An antibody Fv against a DRTGG domain-containing protein

The starting design is an antibody Fv with its heavy chain against acidic loops of the target, a DRTGG domain-containing protein, and its light chain mainly against neighboring helices. Every structure and binding outcome here is predicted, and none is measured.

Target: MRFPDISSCLECEEYHRGEAYESAVVEYVTAGDLMSEVLVFDKENLLLITALNSEQTLRTAHVVDALGVVLVNGKRPSDAMIKLASEMGISLLSTKKTLFDTCVALHYLISKAECGA

Starting design: VH: DVQLQESGPSLVKPSQTLSLTCSVTGDSITSTSRSWIRKFPGNRLEYMGYVRSLGGTYYNPSLKSRISITRDTSKNQYYLDLNSVTTEDTATYYCANHPGRYWGQGTLVTVSA VL: DIVLTQSPATLSVTPGNSVSLSCRASQSISGFLHWYQQKSHESPRLLIKAASFRESGIPSRFSGSGSGTDFTLSINSVETEDFGMYFCQQKYSQSQTFGGGTKLEIK

Numbering runs sequentially along each chain. Binder residues are marked heavy or light, and unmarked residues belong to the target. The heavy chain reaches E19, E44, H62 and D65, while the light chain covers L39, V40, R59 and V63. Each design is compared with the parent sequence, the best so far.

The first design combines heavy L54->N, light S30->D and light F32->W. Heavy L54 rests against E19, A20, A24 and L67, light S30 grazes Q56, and light F32 lies on L39, R59, T60 and V63. Together the changes sharply weaken predicted binding. No reliable docking emerges. Tryptophan may crowd the helical surface, but blame cannot be assigned to one change.

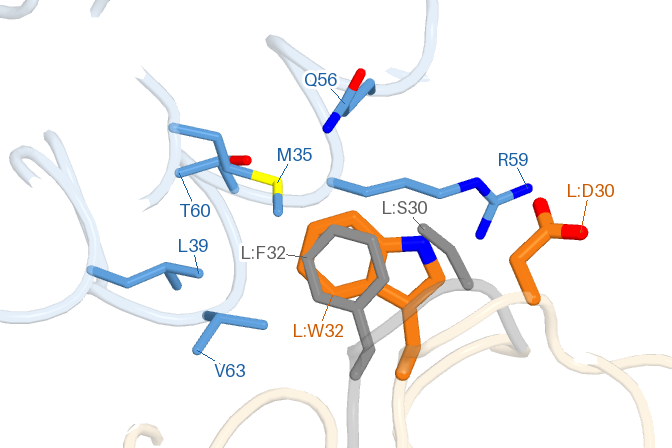
Light F32->W and S30->D near L39, Q56, R59, T60 and V63, with old side chains gray, new ones orange and target residues blue. In every panel, a dashed line is a polar contact in that particular model; the discussion ignores those that don't recur across predictions.

Next come heavy S53->K, heavy H98->F and light F53->W. Heavy S53 brushes D65, heavy H98 touches D65 and hydrogen bonds to the H62 backbone, and light F53 covers S36 and V40. For this variant, predicted binding improves, and it becomes the parent sequence. Heavy K53 hydrogen bonds to the D65 backbone, heavy F98 lies against H62 and D65, and light W53 keeps the old contacts. Heavy R52 reaches E19 but loses its bond to the M88 backbone, and heavy R101 loses its salt bridge to D42. Added positive charge and aromatic packing may outweigh the lost bonds, though no change is isolated.

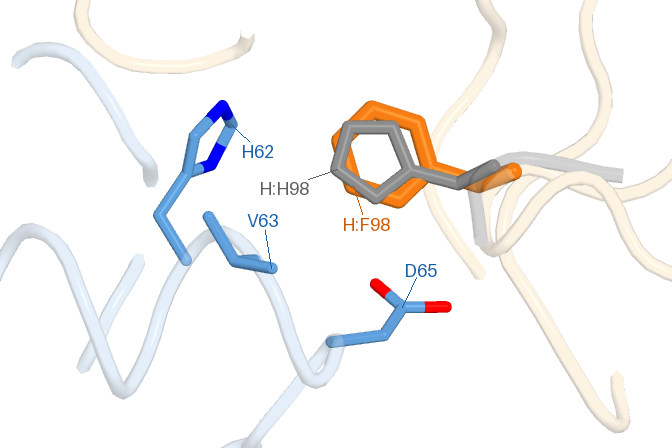
Heavy H98->F beside H62, V63 and D65.

Another design joins heavy G56->S, light Y92->H and light Q96->Y. Heavy G56 bonds through its backbone to E19, light Y92 does likewise to R59 while leaning on it, and light Q96 skims H62. In the model, the set seems to hurt binding badly. The Fv has no dependable placement. Losing glycine's flexibility or adding bulk near H62 could each contribute.

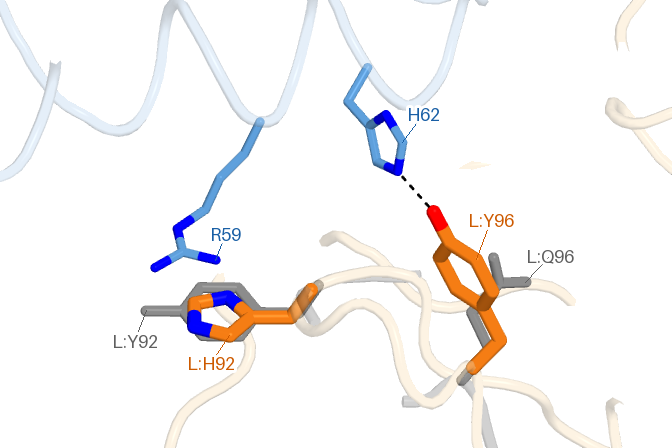
Light Y92->H and Q96->Y near R59 and H62.

Light F32->A removes the CDR-L1 ring that spans L39, R59, T60 and V63. The prediction makes this a clear loser for binding, by a wide margin. The complex no longer takes a well-defined arrangement, probably because a methyl group cannot cover that largely nonpolar patch.

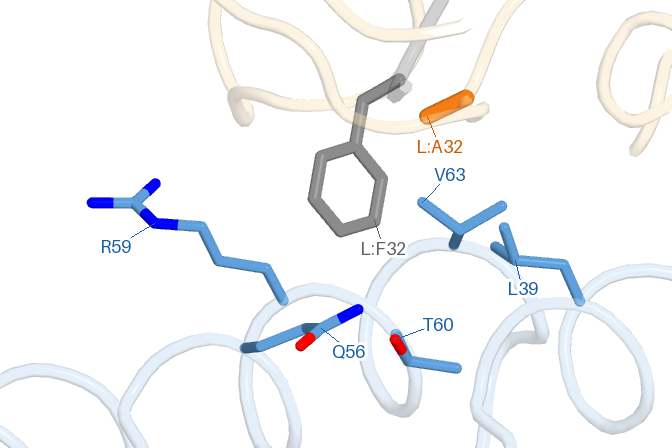
Light F32->A facing L39, Q56, R59, T60 and V63.

Light K49->R changes a framework residue that now only brushes L39 and V40. Arginine here strongly disfavors modelled binding. No trustworthy pose results, which such faint contacts do not explain. The charge is conserved, so the broader guanidinium group may simply fit poorly.

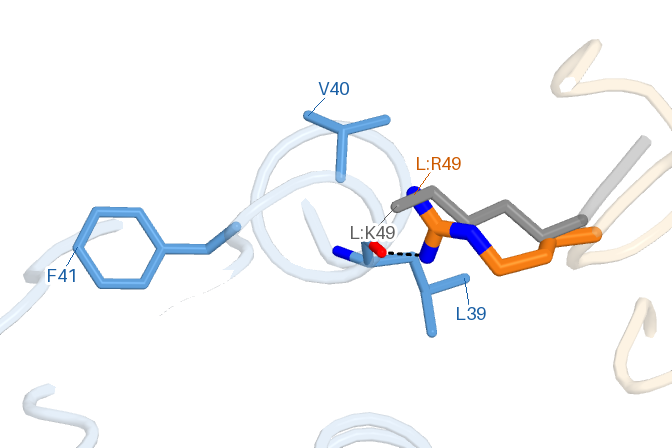
Light K49->R near L39, V40 and F41.

Heavy S31->N alters a CDR-H1 serine that sits against E44. For this change, expected binding is steady, and the parent sequence stays. Asparagine adds a hydrogen bond to E44, perhaps worth little where water competes for the same groups.

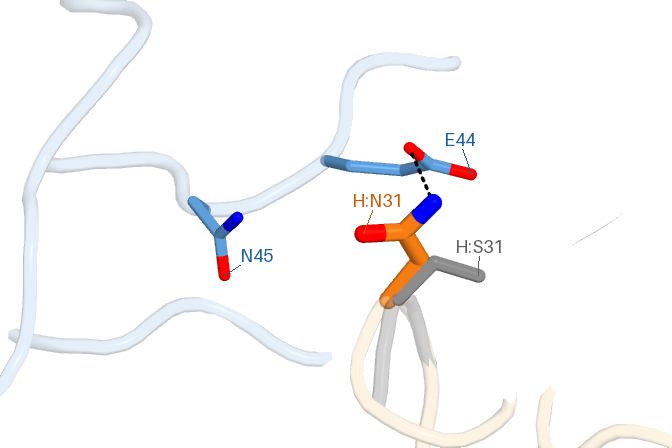
Heavy S31->N beside E44 and N45.

Heavy S31->R puts a positive charge at that same contact with E44. It leaves predicted binding about unchanged and is not kept. Arginine forms salt bridges to E27 and E44, while heavy T32 gains contact with E44 and heavy K53 with L67. The cost of desolvating and ordering a long side chain may cancel the gain.

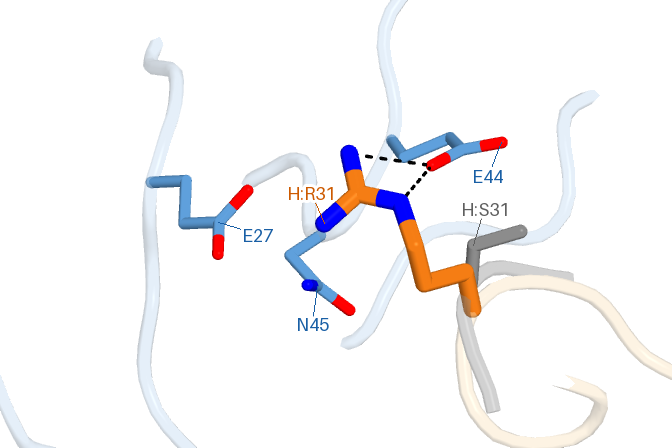
Heavy S31->R with E27, E44 and N45.

Heavy D27->I removes a CDR-H1 carboxylate lying close to the like charge of E44. For this variant, computed binding persists much as before, so heavy D27 stays. Isoleucine hardly reaches E44, and the repulsion it relieves was probably mild.

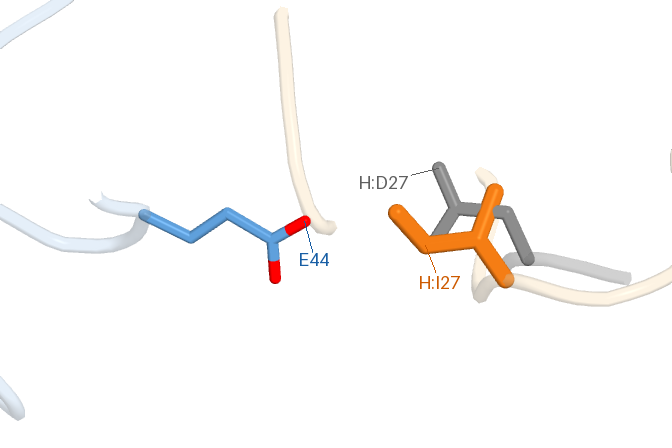
Heavy D27->I near E44.

Heavy F98->L replaces the CDR-H3 ring that lies against H62 and D65. This seems to hurt predicted binding severely. The model finds no convincing way to dock the Fv. Leucine is also hydrophobic, so the ring's reach and flat shape are likely what matter.

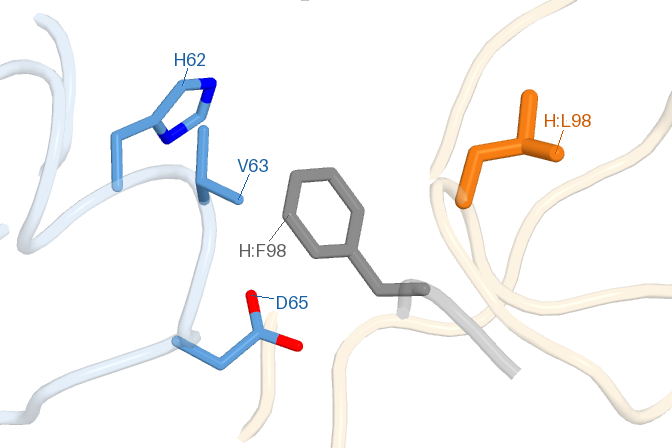
Heavy F98->L by H62, V63 and D65.

Light Q94->Y changes a CDR-L3 glutamine that touches E87 and hydrogen bonds to its backbone. The model counts it a loser for binding. Tyrosine still contacts E87 but loses the bond, suggesting that a well-placed amide is worth more than bulk at this helix end.

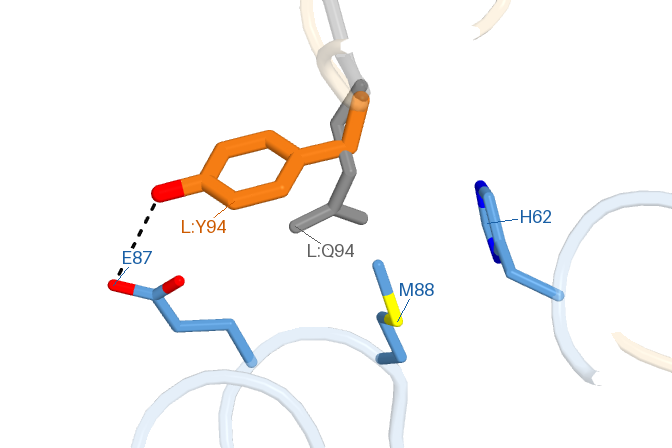
Light Q94->Y near H62, E87 and M88.

Heavy Y50->I exchanges the CDR-H2 aromatic that rests on H62 for a branched aliphatic residue. This heavily disfavors computed binding. The pose becomes uncertain, plausibly because the shorter side chain cannot supply a flat face for the histidine.

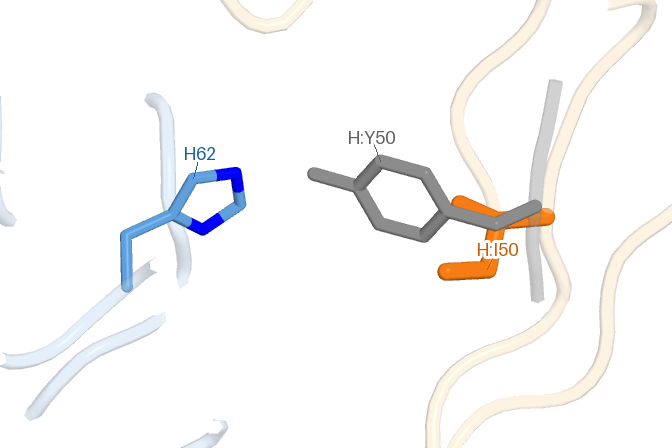
Heavy Y50->I beside H62.

Heavy P99->K changes a CDR-H3 proline with no lasting target contact. Predicted binding is higher, and this design becomes the parent sequence. Lysine forms a salt bridge to E44, hydrogen bonds to the K43 and V64 backbones, and lies along V64. Heavy T32 and K53 also bond to E44, and heavy D27 is no longer close to it. Heavy K53 gives up its D65 backbone bond, and heavy R52 its M88 contact. The likely gain is an amine nested among a carboxylate and backbone carbonyls.

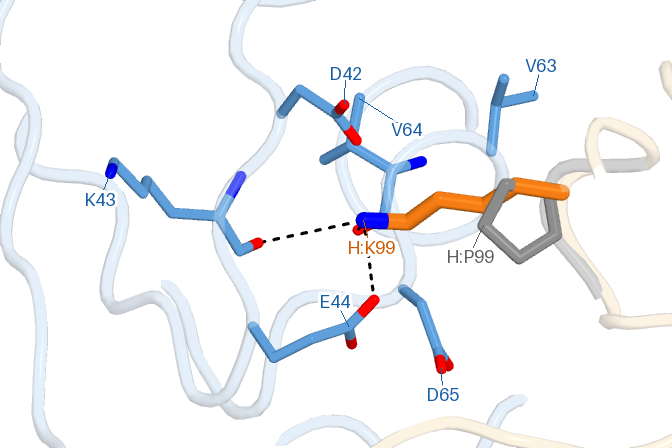
Heavy P99->K among D42, K43, E44, V63, V64 and D65.

Heavy F98->L returns on this new parent sequence, where the ring still meets H62 and D65. It weakens modelled binding. This time the Fv stays docked, but leucine loses H62 and only grazes D65. Heavy K99 may cushion the loss without replacing the ring.

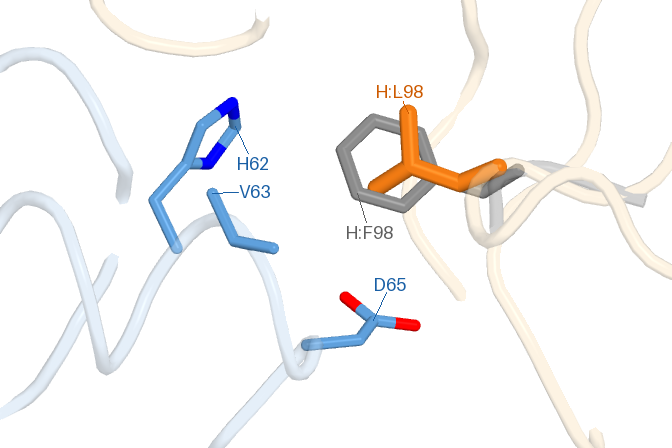
Heavy F98->L near H62, V63 and D65.

Heavy L54->G strips the CDR-H2 side chain that rests on E19, A20 and A24. For this variant, binding probably improves according to the model, and it becomes the parent sequence. Glycine makes only faint contact with E19 and A20, but heavy R52 now bonds to the E87 backbone and settles against M88 and G89. A smaller, more flexible residue may let the loop seat that arginine better.

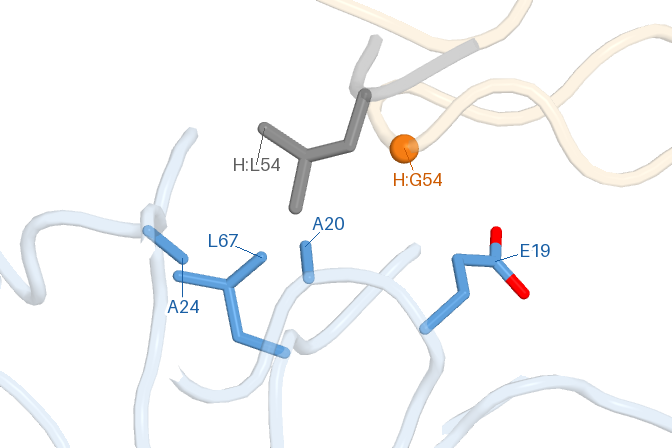
Heavy L54->G near E19, A20, A24 and L67.

Heavy T32->S trims a methyl group from a threonine that hydrogen bonds to E44. It seems binding-neutral in the prediction and is not carried forward. Serine only skims E44 and D65, and heavy K99 loses its V64 backbone bond. The remaining lysine contacts may be enough to hold the site.

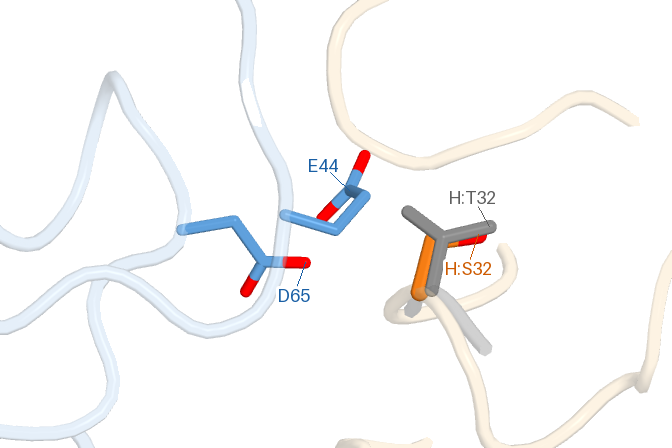
Heavy T32->S with E44 and D65.

Heavy G55->F, light Y92->N and light S93->Y come together. Heavy G55 brushes E19, light Y92 leans on R59 and bonds to it through the backbone, and light S93 grazes R59. The trio is a heavy loser for predicted binding. Yet light N92 keeps both interactions, light Y93 adds packing against R59, heavy F55 stays marginal, and heavy T32 gains a bond to D65. The contacts do not explain the drop.

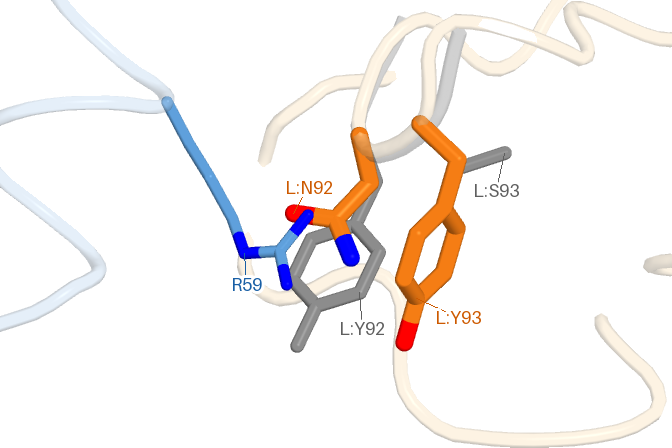
Light Y92->N and S93->Y around R59.

Another combination is heavy R52->L, heavy G55->Q and light Y92->W. Heavy R52 forms a salt bridge to E19, bonds to the E87 backbone and touches M88 and G89, while heavy G55 skims E19 and light Y92 holds R59. The combination disfavors modelled binding. Heavy L52 loses the polar bonds and scarcely reaches M88 and G89, heavy Q55 adds little, and light W92 preserves the R59 contacts. Heavy T32 gains a bond to D65, and light E55 is no longer near the like charge of D42. Losing arginine is the likeliest cause, though it is not tested alone.

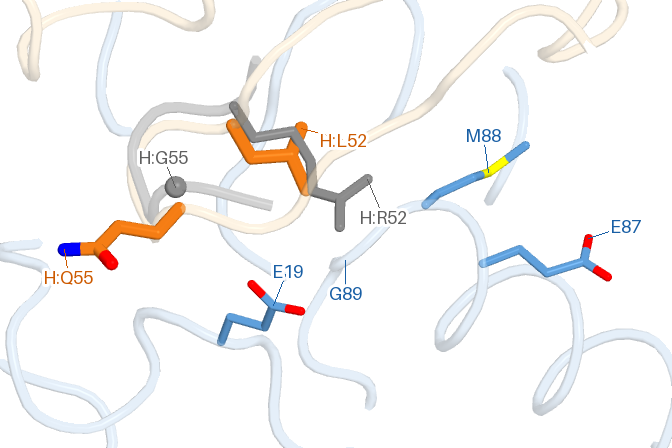
Heavy R52->L and G55->Q near E19, E87, M88 and G89.

Heavy S31->N is tried again, with the serine now only brushing E44. Expected binding is steady, so the parent sequence stands. Asparagine touches E44 and hydrogen bonds to N45, and heavy T32 bonds to D65. As before, extra bonds from this position appear to add little.

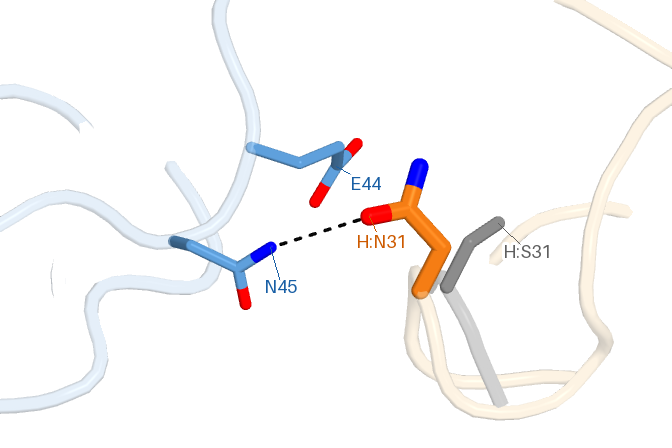
Heavy S31->N next to E44 and N45.

The best design overall carries heavy S53->K, L54->G, H98->F and P99->K, with light F53->W. It is predicted to bind far better than the starting design, with a confidently modelled interface.

Final design: VH: DVQLQESGPSLVKPSQTLSLTCSVTGDSITSTSRSWIRKFPGNRLEYMGYVRKGGGTYYNPSLKSRISITRDTSKNQYYLDLNSVTTEDTATYYCANFKGRYWGQGTLVTVSA VL: DIVLTQSPATLSVTPGNSVSLSCRASQSISGFLHWYQQKSHESPRLLIKAASWRESGIPSRFSGSGSGTDFTLSINSVETEDFGMYFCQQKYSQSQTFGGGTKLEIK

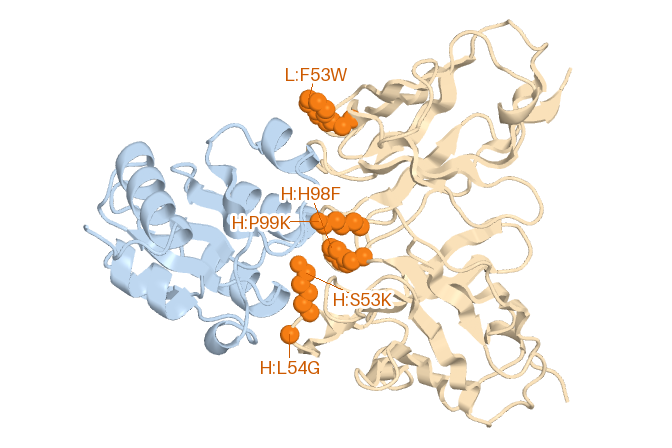
The whole final complex, with the target pale blue, the binder pale orange and side chains that differ from the start as orange spheres.

The predictions favor positive side chains that reach well into the target's acidic loops. Heavy K99 meets E44 and nearby backbone carbonyls, heavy K53 bridges E44 and D65, and heavy R52 links E19 to the E87 backbone, apparently helped by glycine at heavy 54. On the helices they favor aromatic rings, with heavy Y50 and F98 against H62 and light F32 over R59, T60 and V63. Light W53 covers V40 and light Y92 holds R59, though neither is tested alone. Light Q94 suits the E87 backbone, and heavy S33 and G56 supply hydrogen bonds to D65 and E19.

The predictions argue against aliphatic replacements at heavy 50, heavy 98 and light 32, against arginine at light 49, and against tyrosine at light 94. The changes tried at heavy 27, 31 and 32 make little difference, so an added hydrogen bond or salt bridge is not enough on its own to raise predicted binding.